# Tuning a minibinder for an Embleya adhesin domain-containing protein

The starting design is a 71-residue minibinder that lays its first helix across the strands of its target, an adhesin domain-containing protein from Embleya. Its second helix and N-terminal loop add further contacts. All structures and binding effects here are computed, not measured, and may be mistaken.

Target sequence: MWPKRSPSFADRALGRPVRLCVLAGLLVGGSACAEPDSPSHATTRRARYIVDAPLTRLVIVGGAGRVRVVQGGPGSVRVTEIKRFGTDEPATEHVSAEGTLTLRHTVSGSAQVSYEVSVPPGLAVRVGTTSGQVTLTGLSGDLEARTAHGGIRGERLTARTVVARADRDAVDLSFAAPPDRVDAEGDDVRVRLPAGTAYATDASSEHGSVKVDVARDPAAPHGVRVHATSGEADILPTR

Starting design: MRRRRSRWSRLLDERWYREFGKDLLAFYRALFPNASNEEIYEMFMKYDAEFLFGDGAPEILKKVLKEDEEE

A model of the two together, with the target as the first chain:
Amino acid sequence: MWPKRSPSFADRALGRPVRLCVLAGLLVGGSACAEPDSPSHATTRRARYIVDAPLTRLVIVGGAGRVRVVQGGPGSVRVTEIKRFGTDEPATEHVSAEGTLTLRHTVSGSAQVSYEVSVPPGLAVRVGTTSGQVTLTGLSGDLEARTAHGGIRGERLTARTVVARADRDAVDLSFAAPPDRVDAEGDDVRVRLPAGTAYATDASSEHGSVKVDVARDPAAPHGVRVHATSGEADILPTR
Amino acid sequence: MRRRRSRWSRLLDERWYREFGKDLLAFYRALFPNASNEEIYEMFMKYDAEFLFGDGAPEILKKVLKEDEEE
């Protein structure tokens, strides 16, 4: 729901809360002053839909809320939207154009929209969020994820290219098959890679330690770069 | 706290903004087929550009819109 000319939607999309300040000194002893002007998350609502269009890429543009993307069966993308809000349900939209499915919501005050998405094998995935954990499971298409606040976790990945950046918090990626390229950055970064092949590694940490426990070969066709700021930069074998 | 950024991190951010900007442009074109580039730029800047694109967003988004017009 993206209106062209509605100032009220723009004001709400920018997340400026309406202050309900009924209090001044008159509510000195009243419990009505205990609640800040932000709405509570009293309501949870789920919406589900299926996108059957031929797709090559999924894009999720999130504000606050978790994002979980898992590999499912061939053919379609299945989406569950999970909205948590006080009085005003946050708007969500989804659009397919030129082989890309884009999911987007606006953030209003403390409202949250989380996504749980099942994708067919090979679908490329790009996620950009302001806050909340990003979890990517069993995915085989190219992956790119960035979050300002919250971690990025990848599990049982067979993707060939993964770029992950958490401006705050950890990046933790575990691979079931050797990737061709990994670029990971966060406060702490851990990448787990299959044994049985060598990797061209580049691990660094500004204020923490570095540990590389995989076979290394600068000429290997498997490039893995990890960069941490405050914690560990680890490249380890998959368990 | 603002982190010190390497040249690699700056190049990654610029690539991210261009590719993500192209995806968002396609999204806005499909949702609002009659919107002008100025209206699309205003939606970018109002709706989370600062959260997703940082300080470089205005220049990179303008480049994305210019490149789209050339196509």
């Amino acid at each position: 729901m993206w209106p062209k000319r509605s100032p009220s939607f723009a004001d709400r999309a920018l997340g400026r809360p309406v202050r309900l300040c009924v209090l001044a000194g008159l509510l000195v002893g009243g419990s009505a002053c205990a609640e800040p002007d932000s709405p509570s998350h009293a309501t949870t609502r789920r919406a589900r839909y299926i996108v059957d269009a031929p797709l090559t890429r999924l894009v999720i543009v999130g504000g606050a809320g978790r994002v979980r993307v898992v590999q499912g069966g061939p053919g379609s993308v299945r989406v569950t939207e999970i909205k948590r809000f006080g009085t005003d349900e946050p708007a969500t939209e989804h659009v397919s154009a030129e082989g890309t499915l884009t999911l987007r919501h606006t953030v209003s005050g403390s409202a949250q929209v989380s996504y749980e998405v099942s994708v067919p094998p090979g679908l490329a995935v790009r996620v950009g969020t302001t806050s909340g954990q990003v979890t990517l499971t069993g995915l085989s298409g190219d992956l790119e994820a960035r979050t300002a606040h919250g971690g990025i976790r990848g599990e049982r990945l067979t993707a060939r290219t993964v770029v992950a950046r958490a401006d705050r918090d950890a990046v933790d990626l575990s691979f079931a098959a050797p990737p061709d390229r990994v670029d990971a950055e966060g406060d702490d970064v851990r990448v787990r890679l299959p044994a049985g092949t060598a990797y061209a590694t580049d691990a660094s940490s500004e204020h923490g330690s570095v540990k590389v426990d995989v076979a290394r070969d600068p000429a290997a066709p498997h490039g893995v770069r990890v960069h941490a700021t405050s914690g560990e930069a680890d490249i380890l074998p998959t368990r | 706290m603002r982190r010190r950024r390497s040249r690699w991190s700056r190049l990654l951010d610029e690539r991210w903004y261009r590719e993500f900007g192209k995806d968002l442009l396609a999204f806005y074109r499909a949702l609002f087929p009659n919107a002008s580039n100025e209206e699309i730029y205003e939606m970018f800047m109002k709706y989370d550009a600062e959260f997703l694109f940082g300080d470089g967003a205005p220049e990179i988004l303008k480049k994305v819109l210019k490149e789209d017009e050339e196509e």

Along the binder's first helix, W16, F20 and F27 rest against the strands, while D13 and D23 form salt bridges with target arginines. Each round makes substitutions in the running best binder, initially this design.

## Round 1: D23A, F27H and N34R

Binder D23 forms salt bridges with target R57 and R126, and F27 lies against target E93, V95, T102 and R104. Loop residue N34 has no steady contact.

The predicted effect of these substitutions is that binding gets weaker. The variant cannot be placed reliably on the target. Losing the acid or the greasy phenyl ring could be responsible, but the effects cannot be separated.

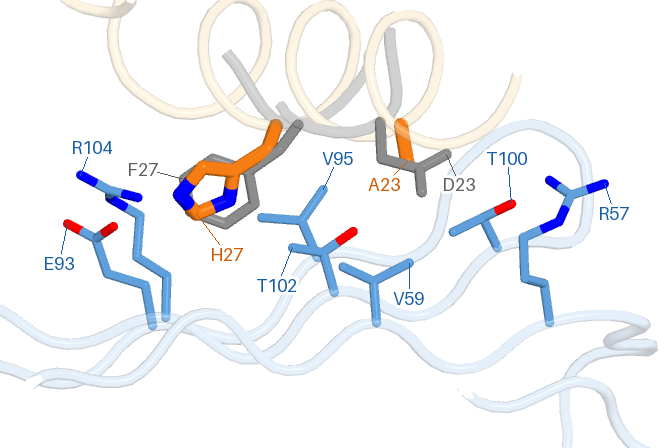
F27H and D23A near target R57, V59, E93, V95 and R104, with old side chains gray, new ones orange and target residues blue. Each close-up shows one of several predicted models, with close polar atoms joined by dashes; the text goes by what most predictions agree on, which may be fewer bonds.

## Round 2: L31K

Binder L31, late in the first helix, rests on target E93 and V95.

Predicted binding under L31K is impaired. No dependable model of the complex emerges, so contacts cannot explain why lysine fares worse in this design.

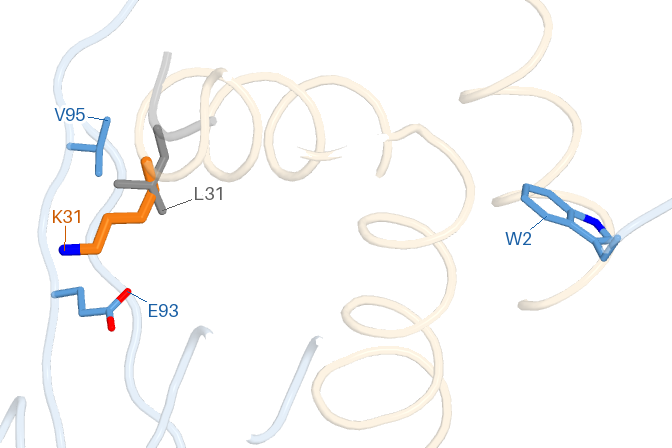
L31K beside target W2, E93 and V95.

## Round 3: W8R

Binder W8, early in the first helix, leans against target R225.

Against the running best, the W8R variant is expected to bind more weakly. Its placement is uncertain. Trading an aromatic ring for a positive charge beside an arginine may be costly in this setting.

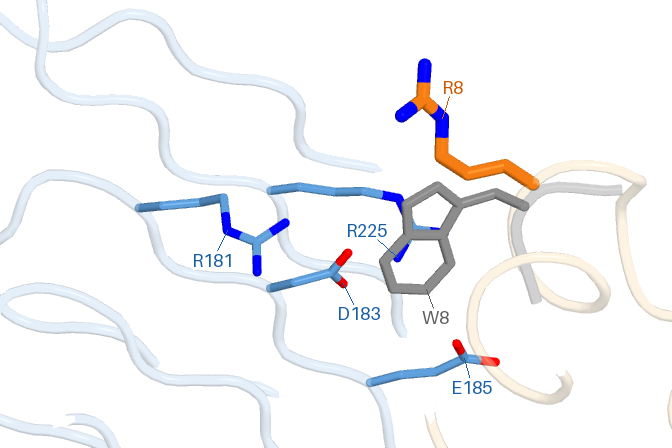
W8R near target R181, D183, E185 and R225.

## Round 4: A26I

Binder A26, in the first helix, only grazes target A97.

With A26I, predicted binding moves sharply upward. The binder shifts, and I26 settles against target A97 and E98, although binder R3 loses its salt bridge to target D187. The larger, branched side chain probably fills space that alanine leaves empty. A26I is carried forward.

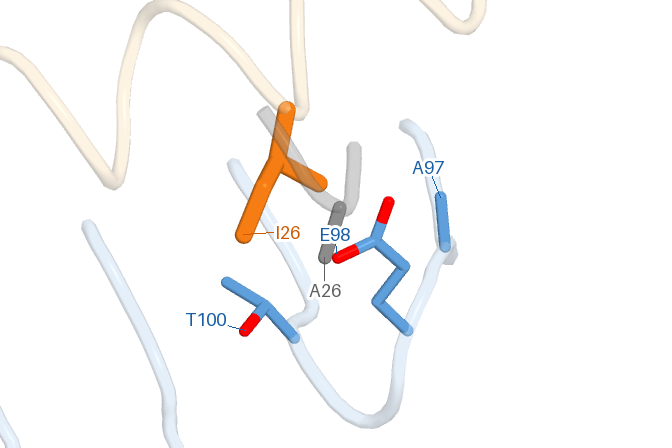
A26I beside target A97, E98 and T100.

## Round 5: W8R and Y47D

Binder W8 still contacts target R225, while Y47, in the second helix, now touches target A13.

In this variant, the modelled bond with the target is far weaker than in the running best. D47 gains a salt bridge to target R104, but R8 sits near the positive charges of target R181 and R225. Repulsion, loss of the tyrosine ring and the accompanying shift may all contribute.

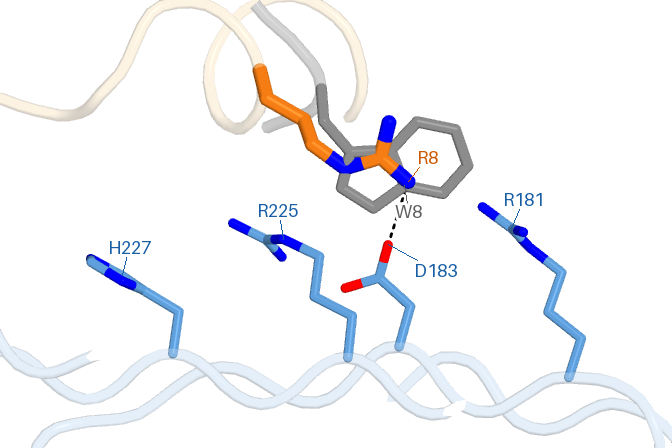
W8R among target R181, D183, R225 and H227.

## Round 6: I26K and F51L

Binder I26 lies against target A97 and E98, and second-helix F51 against target V61 and T130.

The pair's expected effect is that binding weakens. K26 keeps touching target E98 and hydrogen-bonds to target T100, but approaches the target's positive R57. L51 merely brushes target T130. Reduced nonpolar packing and charge repulsion plausibly outweigh the new hydrogen bond.

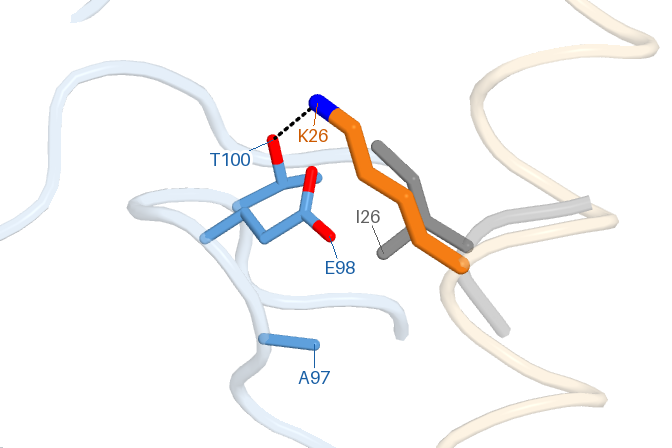
I26K beside target A97, E98 and T100.

## Round 7: R15N, F20L and D48L

Binder R15 pairs with target E144, close to target arginines. F20 covers target V59, V61, R126 and G128, and D48 pairs with target R104.

Computed binding under these substitutions is severely impaired, and no trustworthy placement is found. Removing salt bridges from both helices may be the cause, though no single substitution can be blamed.

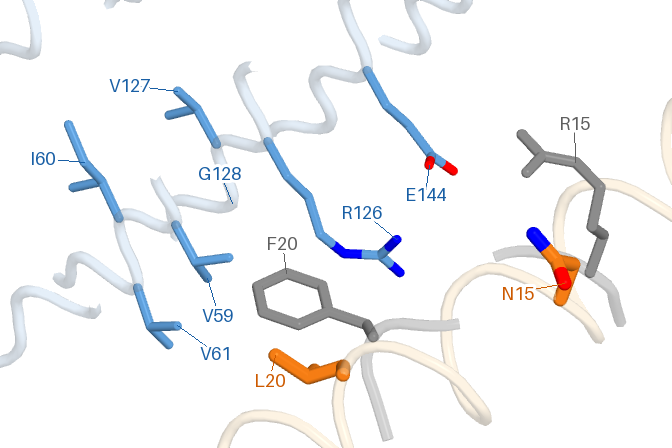
F20L and R15N near target V59, V61, R126, G128 and E144.

## Round 8: E19N, F27Y and D48Y

Binder E19 scarcely reaches target R126. F27 sits on target E93, V95, T102 and R104, and D48 pairs with that same arginine.

This variant and the running best are predicted to bind about equally. N19 and Y27 hydrogen-bond to target E144 and E93, respectively, while Y48 makes no lasting contact. The gains may offset the lost salt bridge, or that bridge may matter little here. These substitutions are not kept.

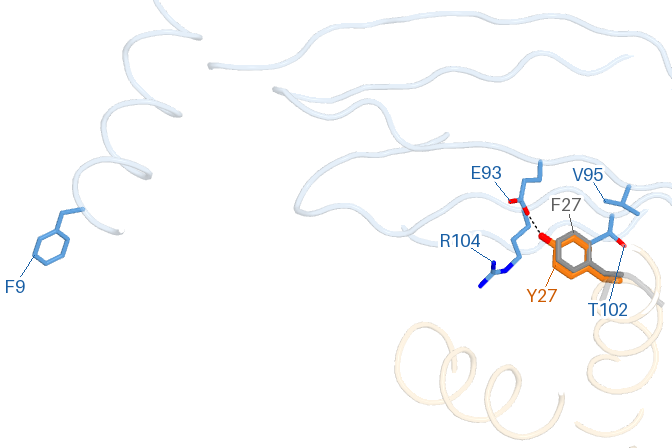
F27Y among target F9, E93, V95, T102 and R104.

## Round 9: F20L and L31K

Binder F20 covers target V59, V61, R126 and G128, while L31 currently touches target A10.

The predicted direction for binding is upward. L20 retains only target R126, but K31 forms a salt bridge with target E93 and lies along target V95. The binder shifts, bringing its F32, A35 and E39 onto target F9.

Lysine suits an acid beside a nonpolar patch, offering a charged tip on a hydrocarbon stem. Yet L31K alone fares worse in round 2, so its value probably depends on I26, L20 or both. Both substitutions are carried forward.

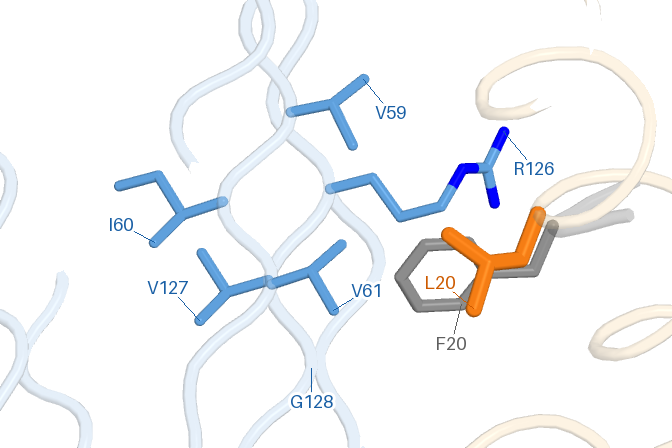
F20L near target V59, V61, R126 and G128.

## Round 10: D48L and F53L

Binder D48 pairs with target R104, whereas loop residue F53 has no regular partner on the target.

Here the computed bond is much weaker than in the running best. Neither leucine engages the target, and the shifted binder also loses the hydrogen bond from its Y28 to target R104. Depriving that arginine of polar partners may hurt, but round 8 removes D48 at no net cost, so the salt bridge alone is an incomplete explanation.

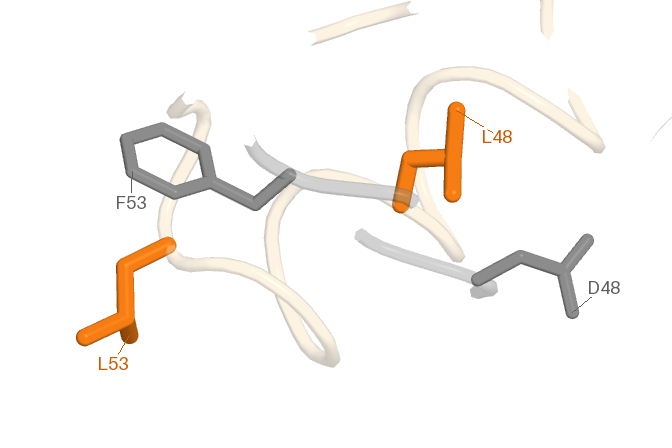
F53L and D48L, with the old binder laid onto the new pose and no target residue close enough to draw.

## Round 11: D13F and E39G

Binder D13 forms salt bridges with target R146 and R165, and second-helix E39 rests on target F9.

These substitutions are predicted to weaken binding. F13 lies against target R165 without balancing its charge, and G39 loses contact. The missing salt bridges could explain this, as could glycine's tendency to loosen a helix.

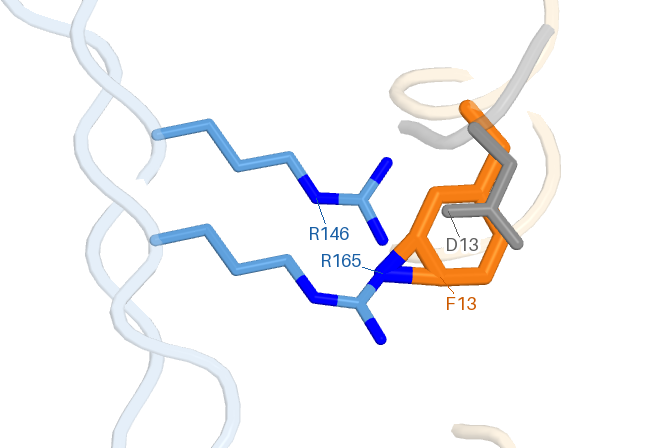
D13F beside target R146 and R165.

## Round 12: E50P

Binder E50, in the second helix, lightly touches target C21 and T130.

Predicted binding under E50P is essentially preserved. P50 has no steady contact, suggesting that the glutamate contributes little and that proline, often disruptive in helices, is tolerated here. The running best is unchanged.

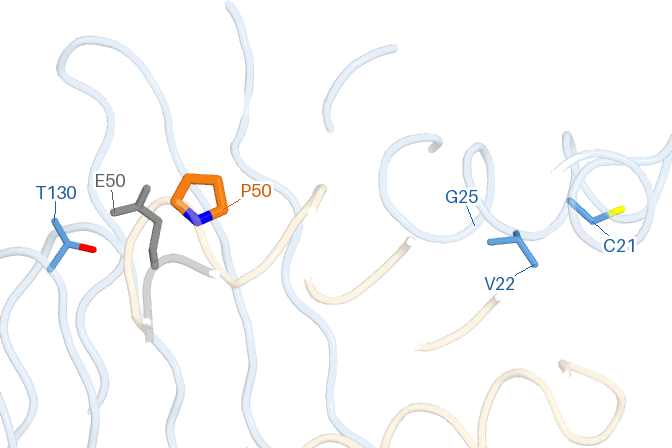
E50P near target C21, V22, G25 and T130.

## Round 13: W8R, L11E and E50P

Binder W8 rests on target D183 and R225. L11 has no stable contact, and E50 skims target C21 and T130.

Compared with the running best, the variant is expected to bind more tightly. R8 lies against target R225 despite their like charges, E11 and P50 make no lasting contact, and a shift brings binder L12 onto target D183.

The contacts do not clearly explain the gain. E11 could temper the charge of R8, one helical turn away, which would fit the poorer showing of W8R in rounds 3 and 5, but no variant isolates this. All three are carried forward.

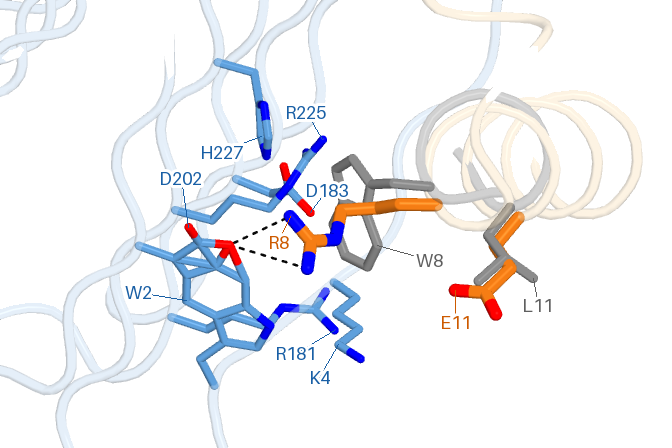
W8R and L11E near target K4, R181, D183 and R225.

## Round 14: A49G

Binder A49, in the second helix, makes no consistent contact with the target.

With A49G, predicted binding moves in neither direction. G49 also stays clear, so the methyl group seems unimportant to the interface. The substitution is not kept.

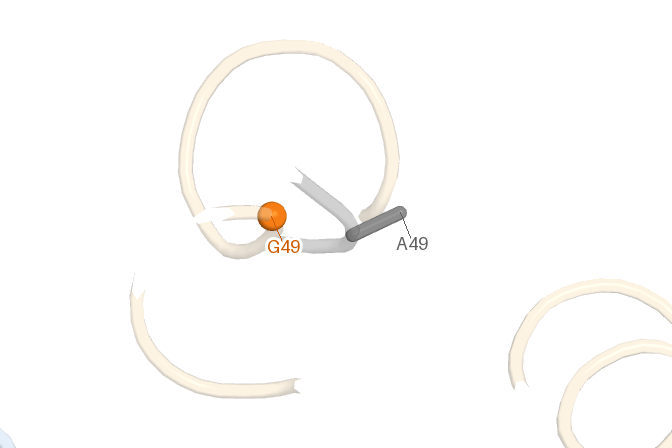
A49G, with no target residue near enough to show.

## Round 15: F27V and Y47I

Binder F27 spans target E93, V95, T102 and R104, while Y47 just reaches target R16.

In this variant, the modelled bond is weaker than in the running best. V27 keeps only target V95 and T102, I47 grazes target R104, and binder F51 slips off target T130. Valine is probably too small to replace the ring, though Y47I may share the cost. Neither is kept.

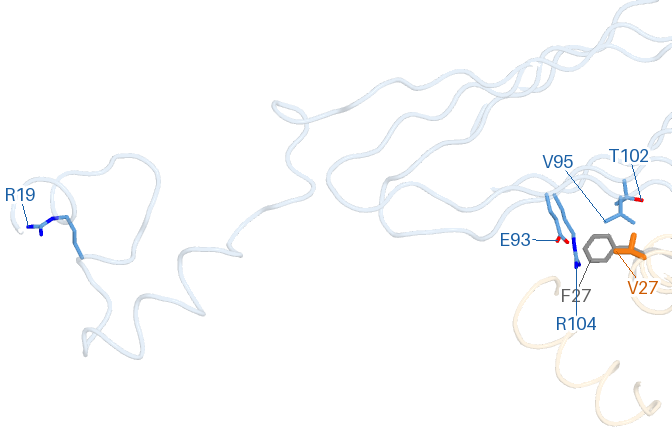
F27V among target E93, V95, T102 and R104.

## What this target wants

The overall best design comes from round 13 and carries W8R, L11E, F20L, A26I, L31K and E50P. It is predicted to bind far better than the start, with a confidently modelled interface.

Final design: MRRRRSRRSRELDERWYRELGKDLLIFYRAKFPNASNEEIYEMFMKYDAPFLFGDGAPEILKKVLKEDEEE

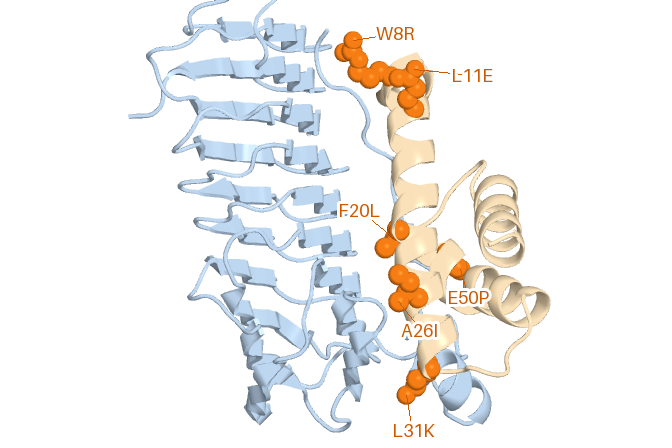
The final complex, with the target pale blue, the binder pale orange and substituted side chains as orange spheres.

The predictions favor a helix that combines nonpolar packing on the target's strands with complementary charges. The clearest preference is for a bulky nonpolar residue at binder position 26, against target A97 and E98. An aromatic ring at 27 suits the patch around target V95 and T102. Binder W16 covers target R126, G128, E144 and R146, while F51 and L52 add support at target T130 and V61.

The favored design also places acids at binder position 13, facing target R165, at 23, facing target R57 and R126, and at 48, facing target R104. Its R15 and K31 meet target E144 and E93. Much of this evidence comes from combined substitutions, and W16 is never varied.

The predictions discourage combinations that strip away these salt bridges without compensation, shrink the rings at 27 or 51, or put lysine at 26. Positive residues at 8 and 31 appear to depend on context: each lowers predicted binding alone in the starting design, yet both belong to the best one.